# Mutations in a minibinder against the ribonuclease P protein component

The target is the protein component of ribonuclease P.

Target sequence: MRLARKFSMTRHAEFSTVRQHGQAKGGPYLVLSTLGDEKLPHHKAGVIVTRKVGNAVTRNRLRRRIHHIQAKHLDSIQGKRYIVTILRWRAPEATFEQLEHDWLKQARRLGILQPAAPPEHNPSSQP

Starting binder sequence: SLFAIADRMYDLAKAEMKGEDLSNVQSEKTENVLERVAEKVAKEEGMSKEEYGEAKFALLAYAYFGPESEAGKDAVKDLADLMAANQ

Computed backbone of the complex, before any changes:
């Protein structure tokens, strides 16, 4: 599933809002940042990947991978929030699975992901 | 100190932006300034390629999040740890 454009941050002002007040967690390939905003209709996500990371082909590949990760886990992303992914210089070295693992780990640390729904309780076989 | 290296990069980048917002890290002007400043300081400090990569990220983190932010400080600590390990 691809990330729909309605979930994309495209304005500098949106990135500036997150930078001033957001919380961030970093891993080997990326830093993830988030800020809640009750005025949002849903979450919005953005990617920061600069020329220090690679050429245009490499940067577009990384943006596409981050969008894919977010689309794949869309139902788990909770809240009315901005979510910014900043790629580190080693990001081109990562496999998709390594990027996904790093993204999910930081997202959990930031409370972005809904926990899996636990069983309501044990079935009637419980004593 | 190694925090002084990051502070110096940040101060140079602010000066080159001449009052324009350094936190707009995706603009071409900002990317050019951050790259030029990081390269200049990396040459002065004799940084390895890996150290230069970490320095560029530390400056990006300072520009976007601010030098007082947790993310900015973490990025600078990562650079400092790498440079100390290479001594």
């Amino acid at each position: 599933m691809r990330l729909a454009r309605k979930f994309s941050m495209t304005r500098h002002a949106e990135f500036s809002t997150v930078r001033q007040h957001g919380q961030a967690k970093g891993g080997p390939y990326l830093v993830l940042s988030t800020l809640g905003d009750e005025k949002l209709p849903h979450h919005k996500a953005g990617v920061i990947v600069t020329r220090k990371v690679g050429n245009a082909v490499t940067r577009n590949r990384l943006r596409r991978r981050i969008h894919h990760i977010q689309a794949k886990h869309l139902d788990s992303i909770q809240g009315k929030r901005y979510i910014v992914t900043i790629l580190r210089w080693r990001a081109p070295e990562a496999t998709f699975e390594q990027l996904e693992h790093d993204w999910l780990k930081q997202a959990r640390r930031l409370g972005i992901l809904q926990p899996a729904a636990p069983p309501e309780h044990n079935p009637s076989s419980q004593p | 100190s190694l925090f002084a290296i990051a502070d110096r990069m940040y101060d140079l980048a602010k000066a080159e932006m001449k009052g324009e917002d350094l936190s707009n890290v995706q603009s071409e002007k900002t990317e050019n300034v951050l790259e030029r400043v990081a390269e200049k300081v990396a040459k002065e400090e004799g940084m390895s390629k890996e150290e230069y990569g970490e320095a560029k990220f530390a400056l990006l983190a300072y520009a976007y999040f601010g030098p007082e932010s947790e993310a900015g400080k973490d990025a600078v600590k990562d650079l400092a740890d790498l440079m100390a390990a290479n001594q």

Binding was never measured, and every structure and outcome described here is a computational prediction.

## Step 1: Glu54 to Asn

Glu54, in binder helix 3, forms a salt bridge with target Arg88 and a hydrogen bond with target Trp89. Its mutation to Asn is predicted to be affinity-enhancing, and this design becomes the baseline, the best so far and the parent of the next mutant.

Asn54 hydrogen-bonds to both target residues, so a short, neutral amide appears sufficient. Binder Leu60, Ala71 and Ala75 gain packing, while Phe65 loses a contact and Asp78 a salt bridge, suggesting that the interface resettles.

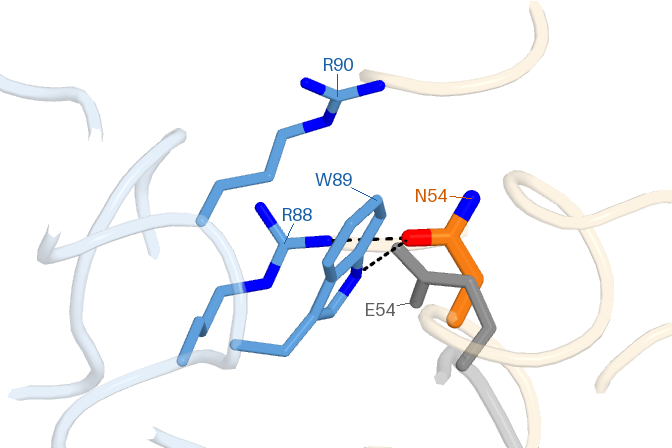
Glu54 to Asn, with the old side chain gray, the new one orange, and target Arg88, Trp89 and Arg90 blue. Throughout, dashed lines are the polar contacts of just the one model drawn; the discussion ignores those that don't recur across predictions.

## Step 2: Tyr64 to Ile

Binder Tyr64, in helix 3, lies against target Arg19, Ile48 and Ile86 and hydrogen-bonds to the backbone of target Phe15. The Ile form is predicted to perform worse than the baseline, so Tyr stays.

Ile64 still meets both target isoleucines but loses Arg19 and the backbone bond. It is probably too short to span the site.

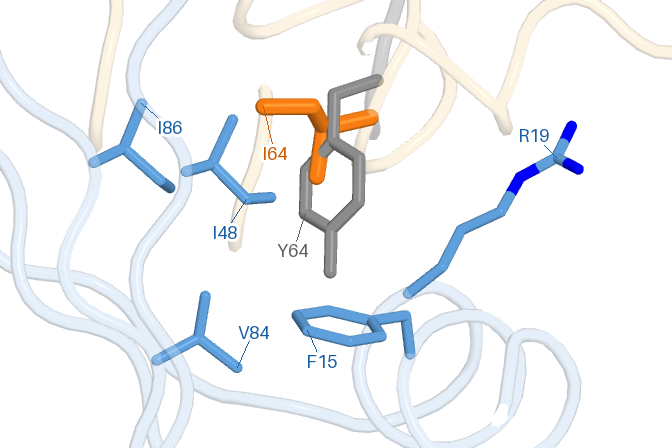
Tyr64 to Ile, with target Phe15, Arg19, Ile48 and Ile86.

## Step 3: Asn32 to Asp

Asn32, in binder helix 2, hydrogen-bonds to target Arg51. Following its mutation to Asp, predicted affinity is maintained, and the baseline stands.

Despite its complementary charge, Asp32 makes no persistent contact. The original hydrogen bond seems to contribute little.

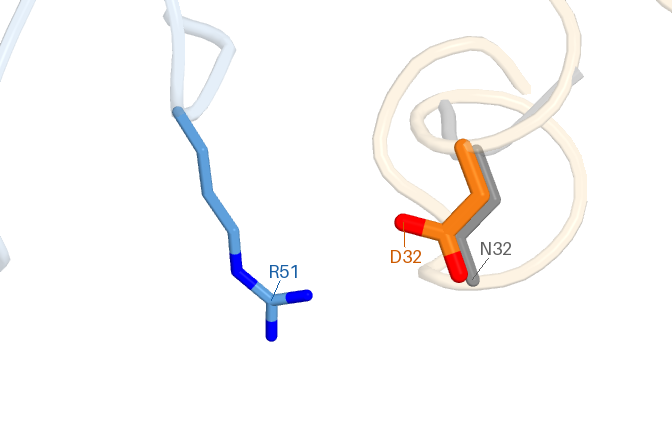
Asn32 to Asp, with target Arg51.

## Step 4: Leu82 to Tyr

Leu82, in binder helix 4, rests on the target loop at Gly27 and Pro28. With Tyr here, modelled target engagement is comparable to the baseline, and Leu is retained.

Tyr82 keeps only the Pro28 contact, while binder Leu79 gains one with target Arg88. These changes may offset each other.

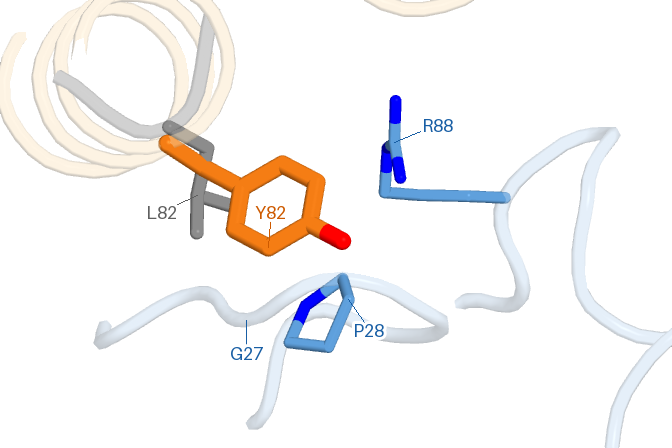
Leu82 to Tyr, with target Gly27, Pro28 and Arg88.

## Step 5: Phe57 to Ile

Phe57, in binder helix 3, sits against target Val31, Ile86 and Arg88. Under mutation to Ile, predicted affinity moves sharply downward, and Phe stays.

No reliable binding arrangement emerges. Hydrophobicity alone is apparently insufficient, and a side chain branched at its beta carbon may fit poorly where the flat ring lay.

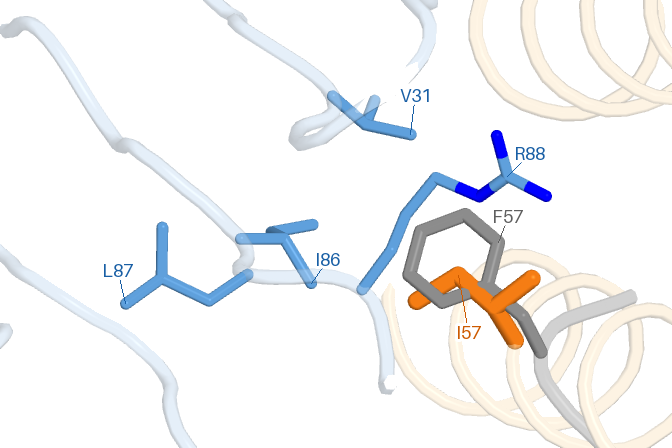
Phe57 to Ile, with target Val31, Ile86 and Arg88.

## Step 6: Asn32 to Glu and Phe57 to Val

This step replaces binder Asn32, bonded to target Arg51, and binder Phe57, which touches target Val31, Ile86 and Arg88. The pair is predicted to be strongly affinity-reducing and is discarded.

The binder cannot be placed with confidence. Val is beta-branched like Ile, making it the likelier cause, although Glu32 is not tested alone.

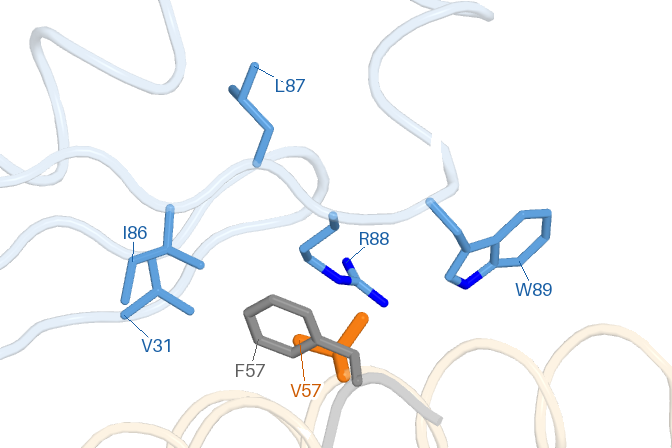
Phe57 to Val, with target Val31, Ile86, Arg88 and Trp89.

## Step 7: Glu28 to Trp and Asn32 to Lys

In binder helix 2, Glu28 grazes target Arg51 and Asn32 hydrogen-bonds to it. The double mutant is predicted to perform on a par with the baseline and is not adopted.

Trp28 remains marginal, and Lys32 finds no lasting partner. Tolerance of such different chemistry suggests that both positions are peripheral.

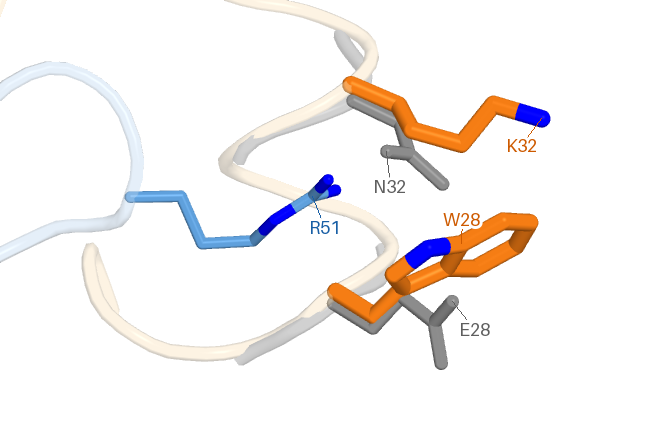
Glu28 to Trp and Asn32 to Lys, with target Arg51.

## Step 8: Leu60 to Met and Ala71 to Trp

Leu60, in binder helix 3, contacts target Thr50, and Ala71, in helix 4, contacts target Gln23. Following both mutations, predicted affinity decreases greatly, so neither is kept.

The complex is too uncertain for contacts to be read. An indole may overfill the space available to alanine's methyl group, but an effect of Met60 cannot be excluded.

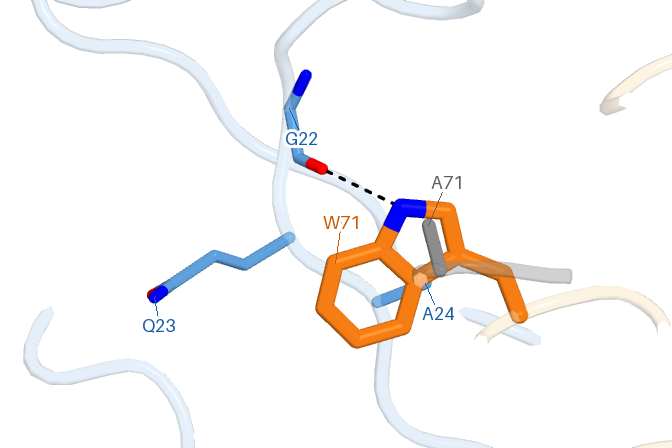
Ala71 to Trp, with target Gly22, Gln23 and Ala24.

## Step 9: Asn32 to Asp and Gly53 to Leu

Binder Asn32 bonds to target Arg51, while Gly53, in binder helix 3, scarcely reaches target Trp89. Modelled target engagement improves, and both mutations join Asn54 in the baseline.

Leu53 lies against Trp89, and binder Phe65 regains target Val31. Asp32 has no stable contact and was neutral alone, so Leu probably supplies the gain. It offers the indole a nonpolar surface and also favors a helix more than glycine does.

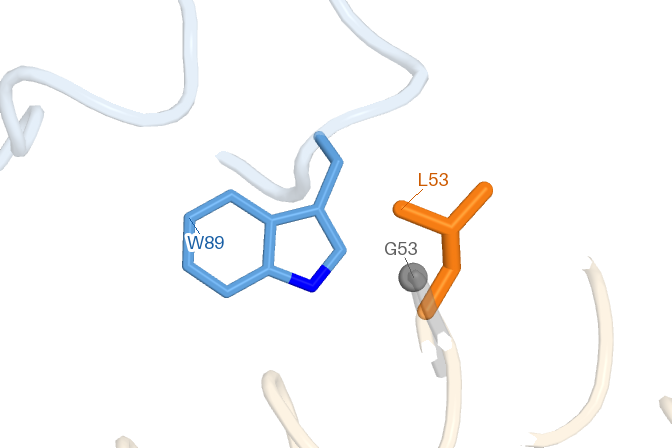
Gly53 to Leu, with target Trp89.

## Step 10: Lys56 to Tyr

Lys56, in binder helix 3, only brushes target Lys52. Under mutation to Tyr, predicted affinity moves sharply upward, and Tyr56 enters the baseline.

The new side chain packs against that lysine. Binder Tyr52 gains a hydrogen bond to it, binder Glu35 a salt bridge to target Arg51, and binder Val25 a contact with target Thr50, although the binder's Asn54 and Phe57 lose some contacts. Replacing a positive charge with an aromatic ring plausibly lets this basic patch settle closer.

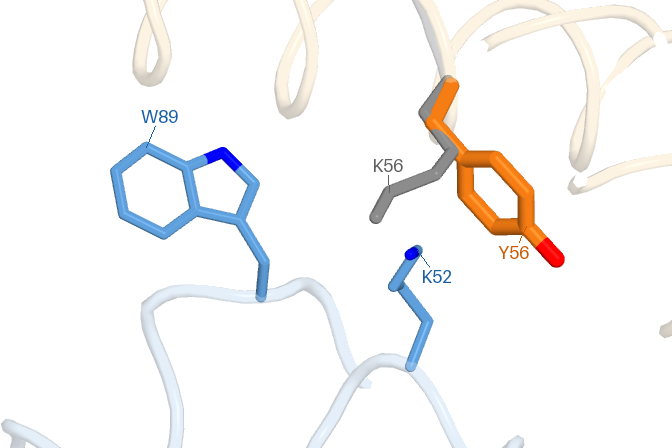
Lys56 to Tyr, with target Lys52 and Trp89.

## Step 11: Tyr56 to Pro and Leu79 to Lys

Binder Tyr56 contacts target Lys52, and Leu79, in binder helix 4, contacts target Arg88. Together the mutations are predicted to be strongly affinity-reducing, leaving the baseline unchanged.

No dependable pose results. Proline may disrupt helix 3 and lysine may repel Arg88, but this step cannot separate the two.

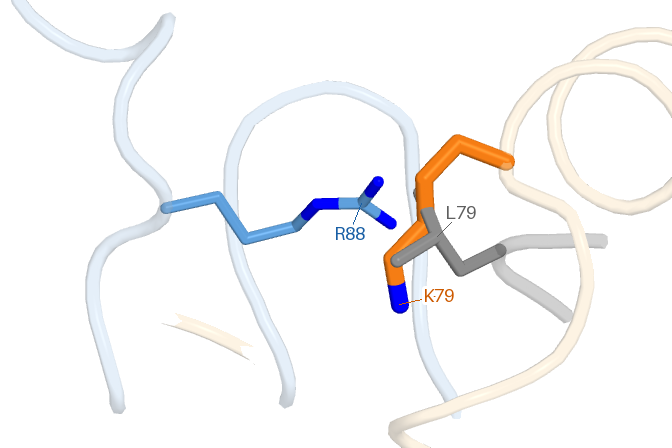
Leu79 to Lys, with target Arg88.

## Step 12: Glu28 to Arg and Tyr64 to Arg

Binder Glu28 lies at the edge of target Arg51, while binder Tyr64 covers target Arg19, Ile48 and Ile86. The double Arg form is predicted to perform on a par with the baseline and is not carried forward.

Arg28 and Arg64 approach like charges on the target, Arg51 and Arg19 respectively. Yet Arg64 packs against target Arg19 and Ile48 and bonds to the Phe15 backbone. Its length and hydrogen-bonding tip may provide what Ile lacked.

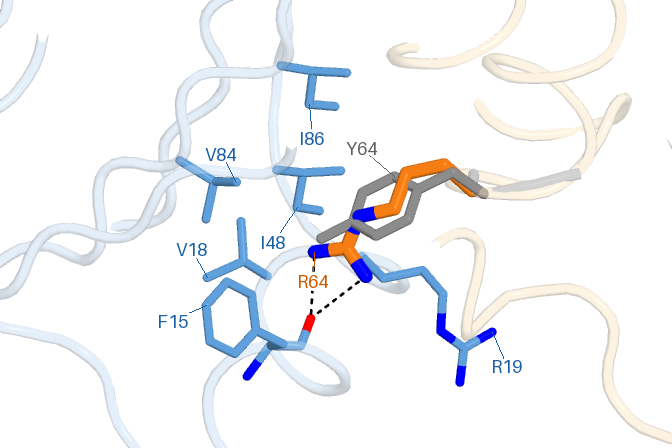
Tyr64 to Arg, with target Phe15, Arg19, Ile48 and Ile86.

## Step 13: Leu53 to Met

Binder Leu53 now touches target Lys52 and Trp89. Following mutation to Met, computed affinity is maintained, and Leu remains.

Met53 preserves both contacts, suggesting that a sizeable nonpolar side chain matters more here than its exact shape.

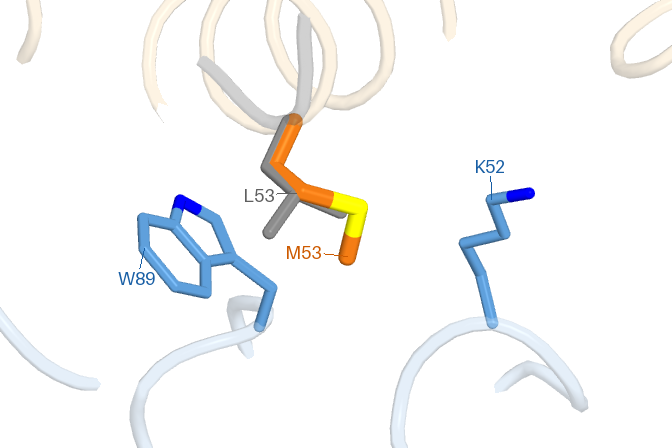
Leu53 to Met, with target Lys52 and Trp89.

## Step 14: Asp32 to Gln and Phe57 to Asp

In the current baseline, binder Asp32 forms a salt bridge with target Arg51, and binder Phe57 contacts target Lys52, Val53, Arg88 and Trp89. With both mutated, modelled engagement is comparable to the baseline, which stands.

Gln32 has no regular partner. Asp57 lies against Arg88 and Trp89, forming a salt bridge with the first and a hydrogen bond to the backbone of the second. Binder Glu31 and Glu35 also gain salt bridges. Polar bonds unavailable to Ile or Val may compensate for the ring, though those variants had an earlier baseline.

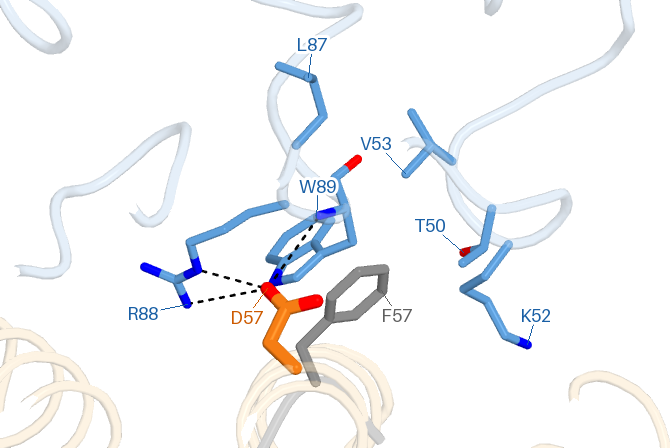
Phe57 to Asp, with target Lys52, Val53, Arg88 and Trp89.

## Step 15: Tyr56 to Lys and Leu82 to Ala

Binder Tyr56 meets target Lys52, and binder Leu82 meets target Gly27 and Pro28. Under these mutations, predicted affinity moves steeply downward, and both are dropped.

Lys56 still touches target Lys52, but binder Glu35 loses its contacts with target Arg51 and Lys52, and Ala82 has no steady hold on the loop. Reversing step 10 could explain much of the loss, leaving the cost of Ala82 unknown.

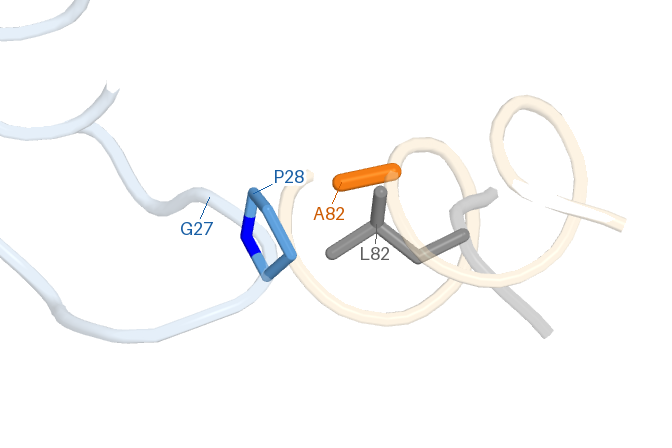
Leu82 to Ala, with target Gly27 and Pro28.

## Step 16: Ala71 to Glu

Ala71, in binder helix 4, sits against target Gln23. Its mutation to Glu is predicted to be strongly affinity-reducing, so Ala stays.

The binder adopts a different pose, with Glu71 against target Thr50. As the Trp-containing mutant also suggested, the original arrangement may have room only for a small residue.

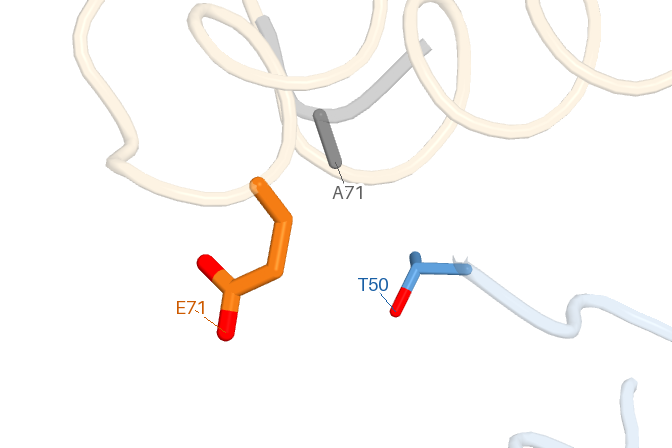
Ala71 to Glu, with target Thr50 and the old binder superimposed on the new pose.

## Step 17: Leu79 to Arg

Leu79, in binder helix 4, lies along target Arg88. The Arg form is predicted to perform far worse than the baseline and is set aside.

Arg79 keeps the packing but brings two positive charges together. Repulsion is the likely cause, consistent with the Lys79-containing mutant, and no new hydrogen bond offsets it as one may at position 64.

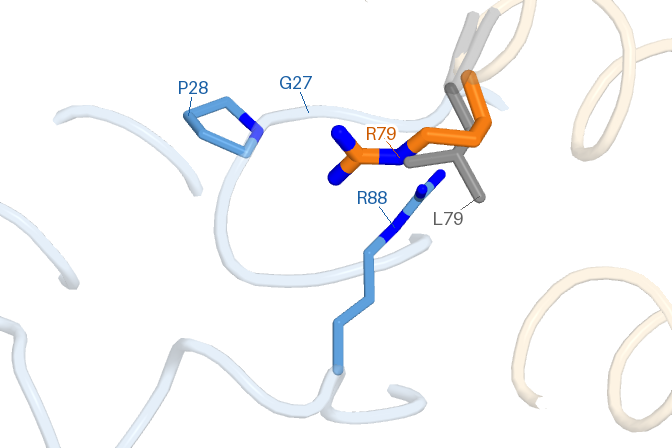
Leu79 to Arg, with target Gly27, Pro28 and Arg88.

## Step 18: Leu53 to Gly and Tyr64 to Phe

Binder Leu53 contacts target Lys52 and Trp89, and binder Tyr64 contacts target Arg19, Ile48 and Ile86. Following both mutations, predicted affinity decreases, and the baseline holds.

Gly53 hardly reaches Trp89, whereas Phe64 keeps the tyrosine's partners and adds target Phe15. Losing Leu is the more plausible cause, although removal of the hydroxyl is not tested alone.

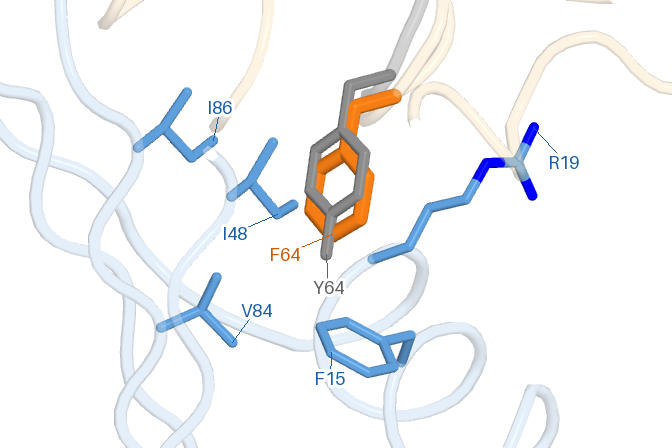
Tyr64 to Phe, with target Phe15, Arg19, Ile48 and Ile86.

## Step 19: Leu53 to Asp

Binder Leu53, against target Lys52 and Trp89, is mutated to Asp. Modelled engagement is reduced relative to the baseline, so Leu is kept.

Asp53 touches Trp89 but forms no salt bridge with Lys52. A short carboxylate probably covers this surface less well than Leu or Met.

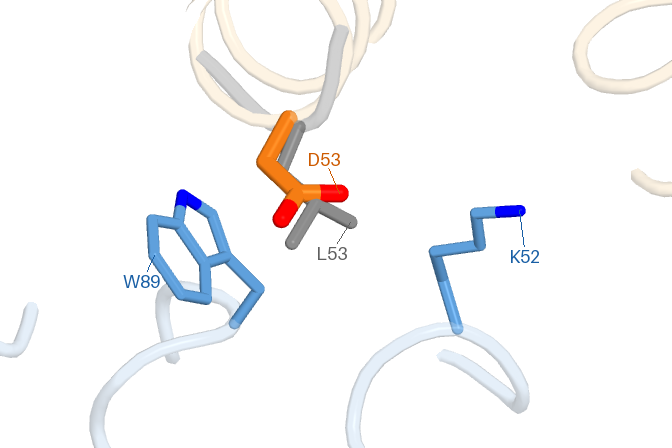
Leu53 to Asp, with target Lys52 and Trp89.

## The final design and what the target favors

The best design combines Glu54 to Asn, Asn32 to Asp, Gly53 to Leu and Lys56 to Tyr. It is predicted to bind far better than the starting binder, with a confidently modelled interface.

Final binder sequence: SLFAIADRMYDLAKAEMKGEDLSNVQSEKTEDVLERVAEKVAKEEGMSKEEYLNAYFALLAYAYFGPESEAGKDAVKDLADLMAANQ

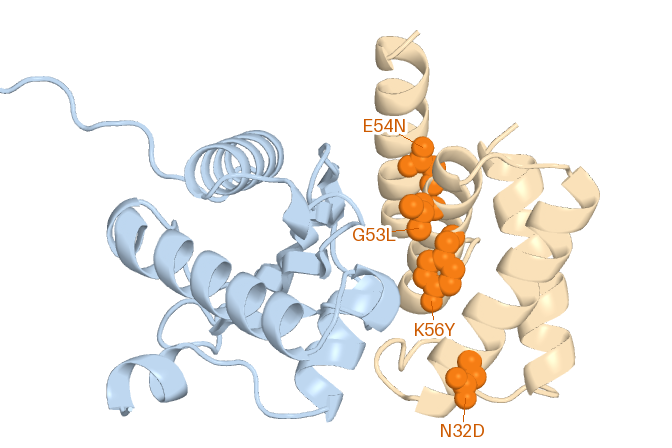
The final complex, with the target pale blue, the binder pale orange, and side chains that differ from the start as orange spheres.

The predictions favor an interface carried largely by binder helix 3: Leu or Met at 53 against target Lys52 and Trp89, Asn at 54 bonding to Trp89, and Tyr at 56 against Lys52. Position 57 suits Phe, with Asp a possible polar alternative. Position 64 favors a long reach toward target Arg19 and Ile48, supplied by Tyr and apparently by Arg.

In binder helix 4, they favor a small Ala at 71 and a nonpolar Leu at 79, while 82 accepts Leu or Tyr. Positions 28 and 32 tolerate varied chemistry.

The predictions disfavor Gly or Asp at binder position 53, beta-branched residues at 57, Ile at 64, larger residues at 71, and positive charge at 56 or 79, where it faces the target's own basic side chains. Proline within helix 3 is probably also best avoided.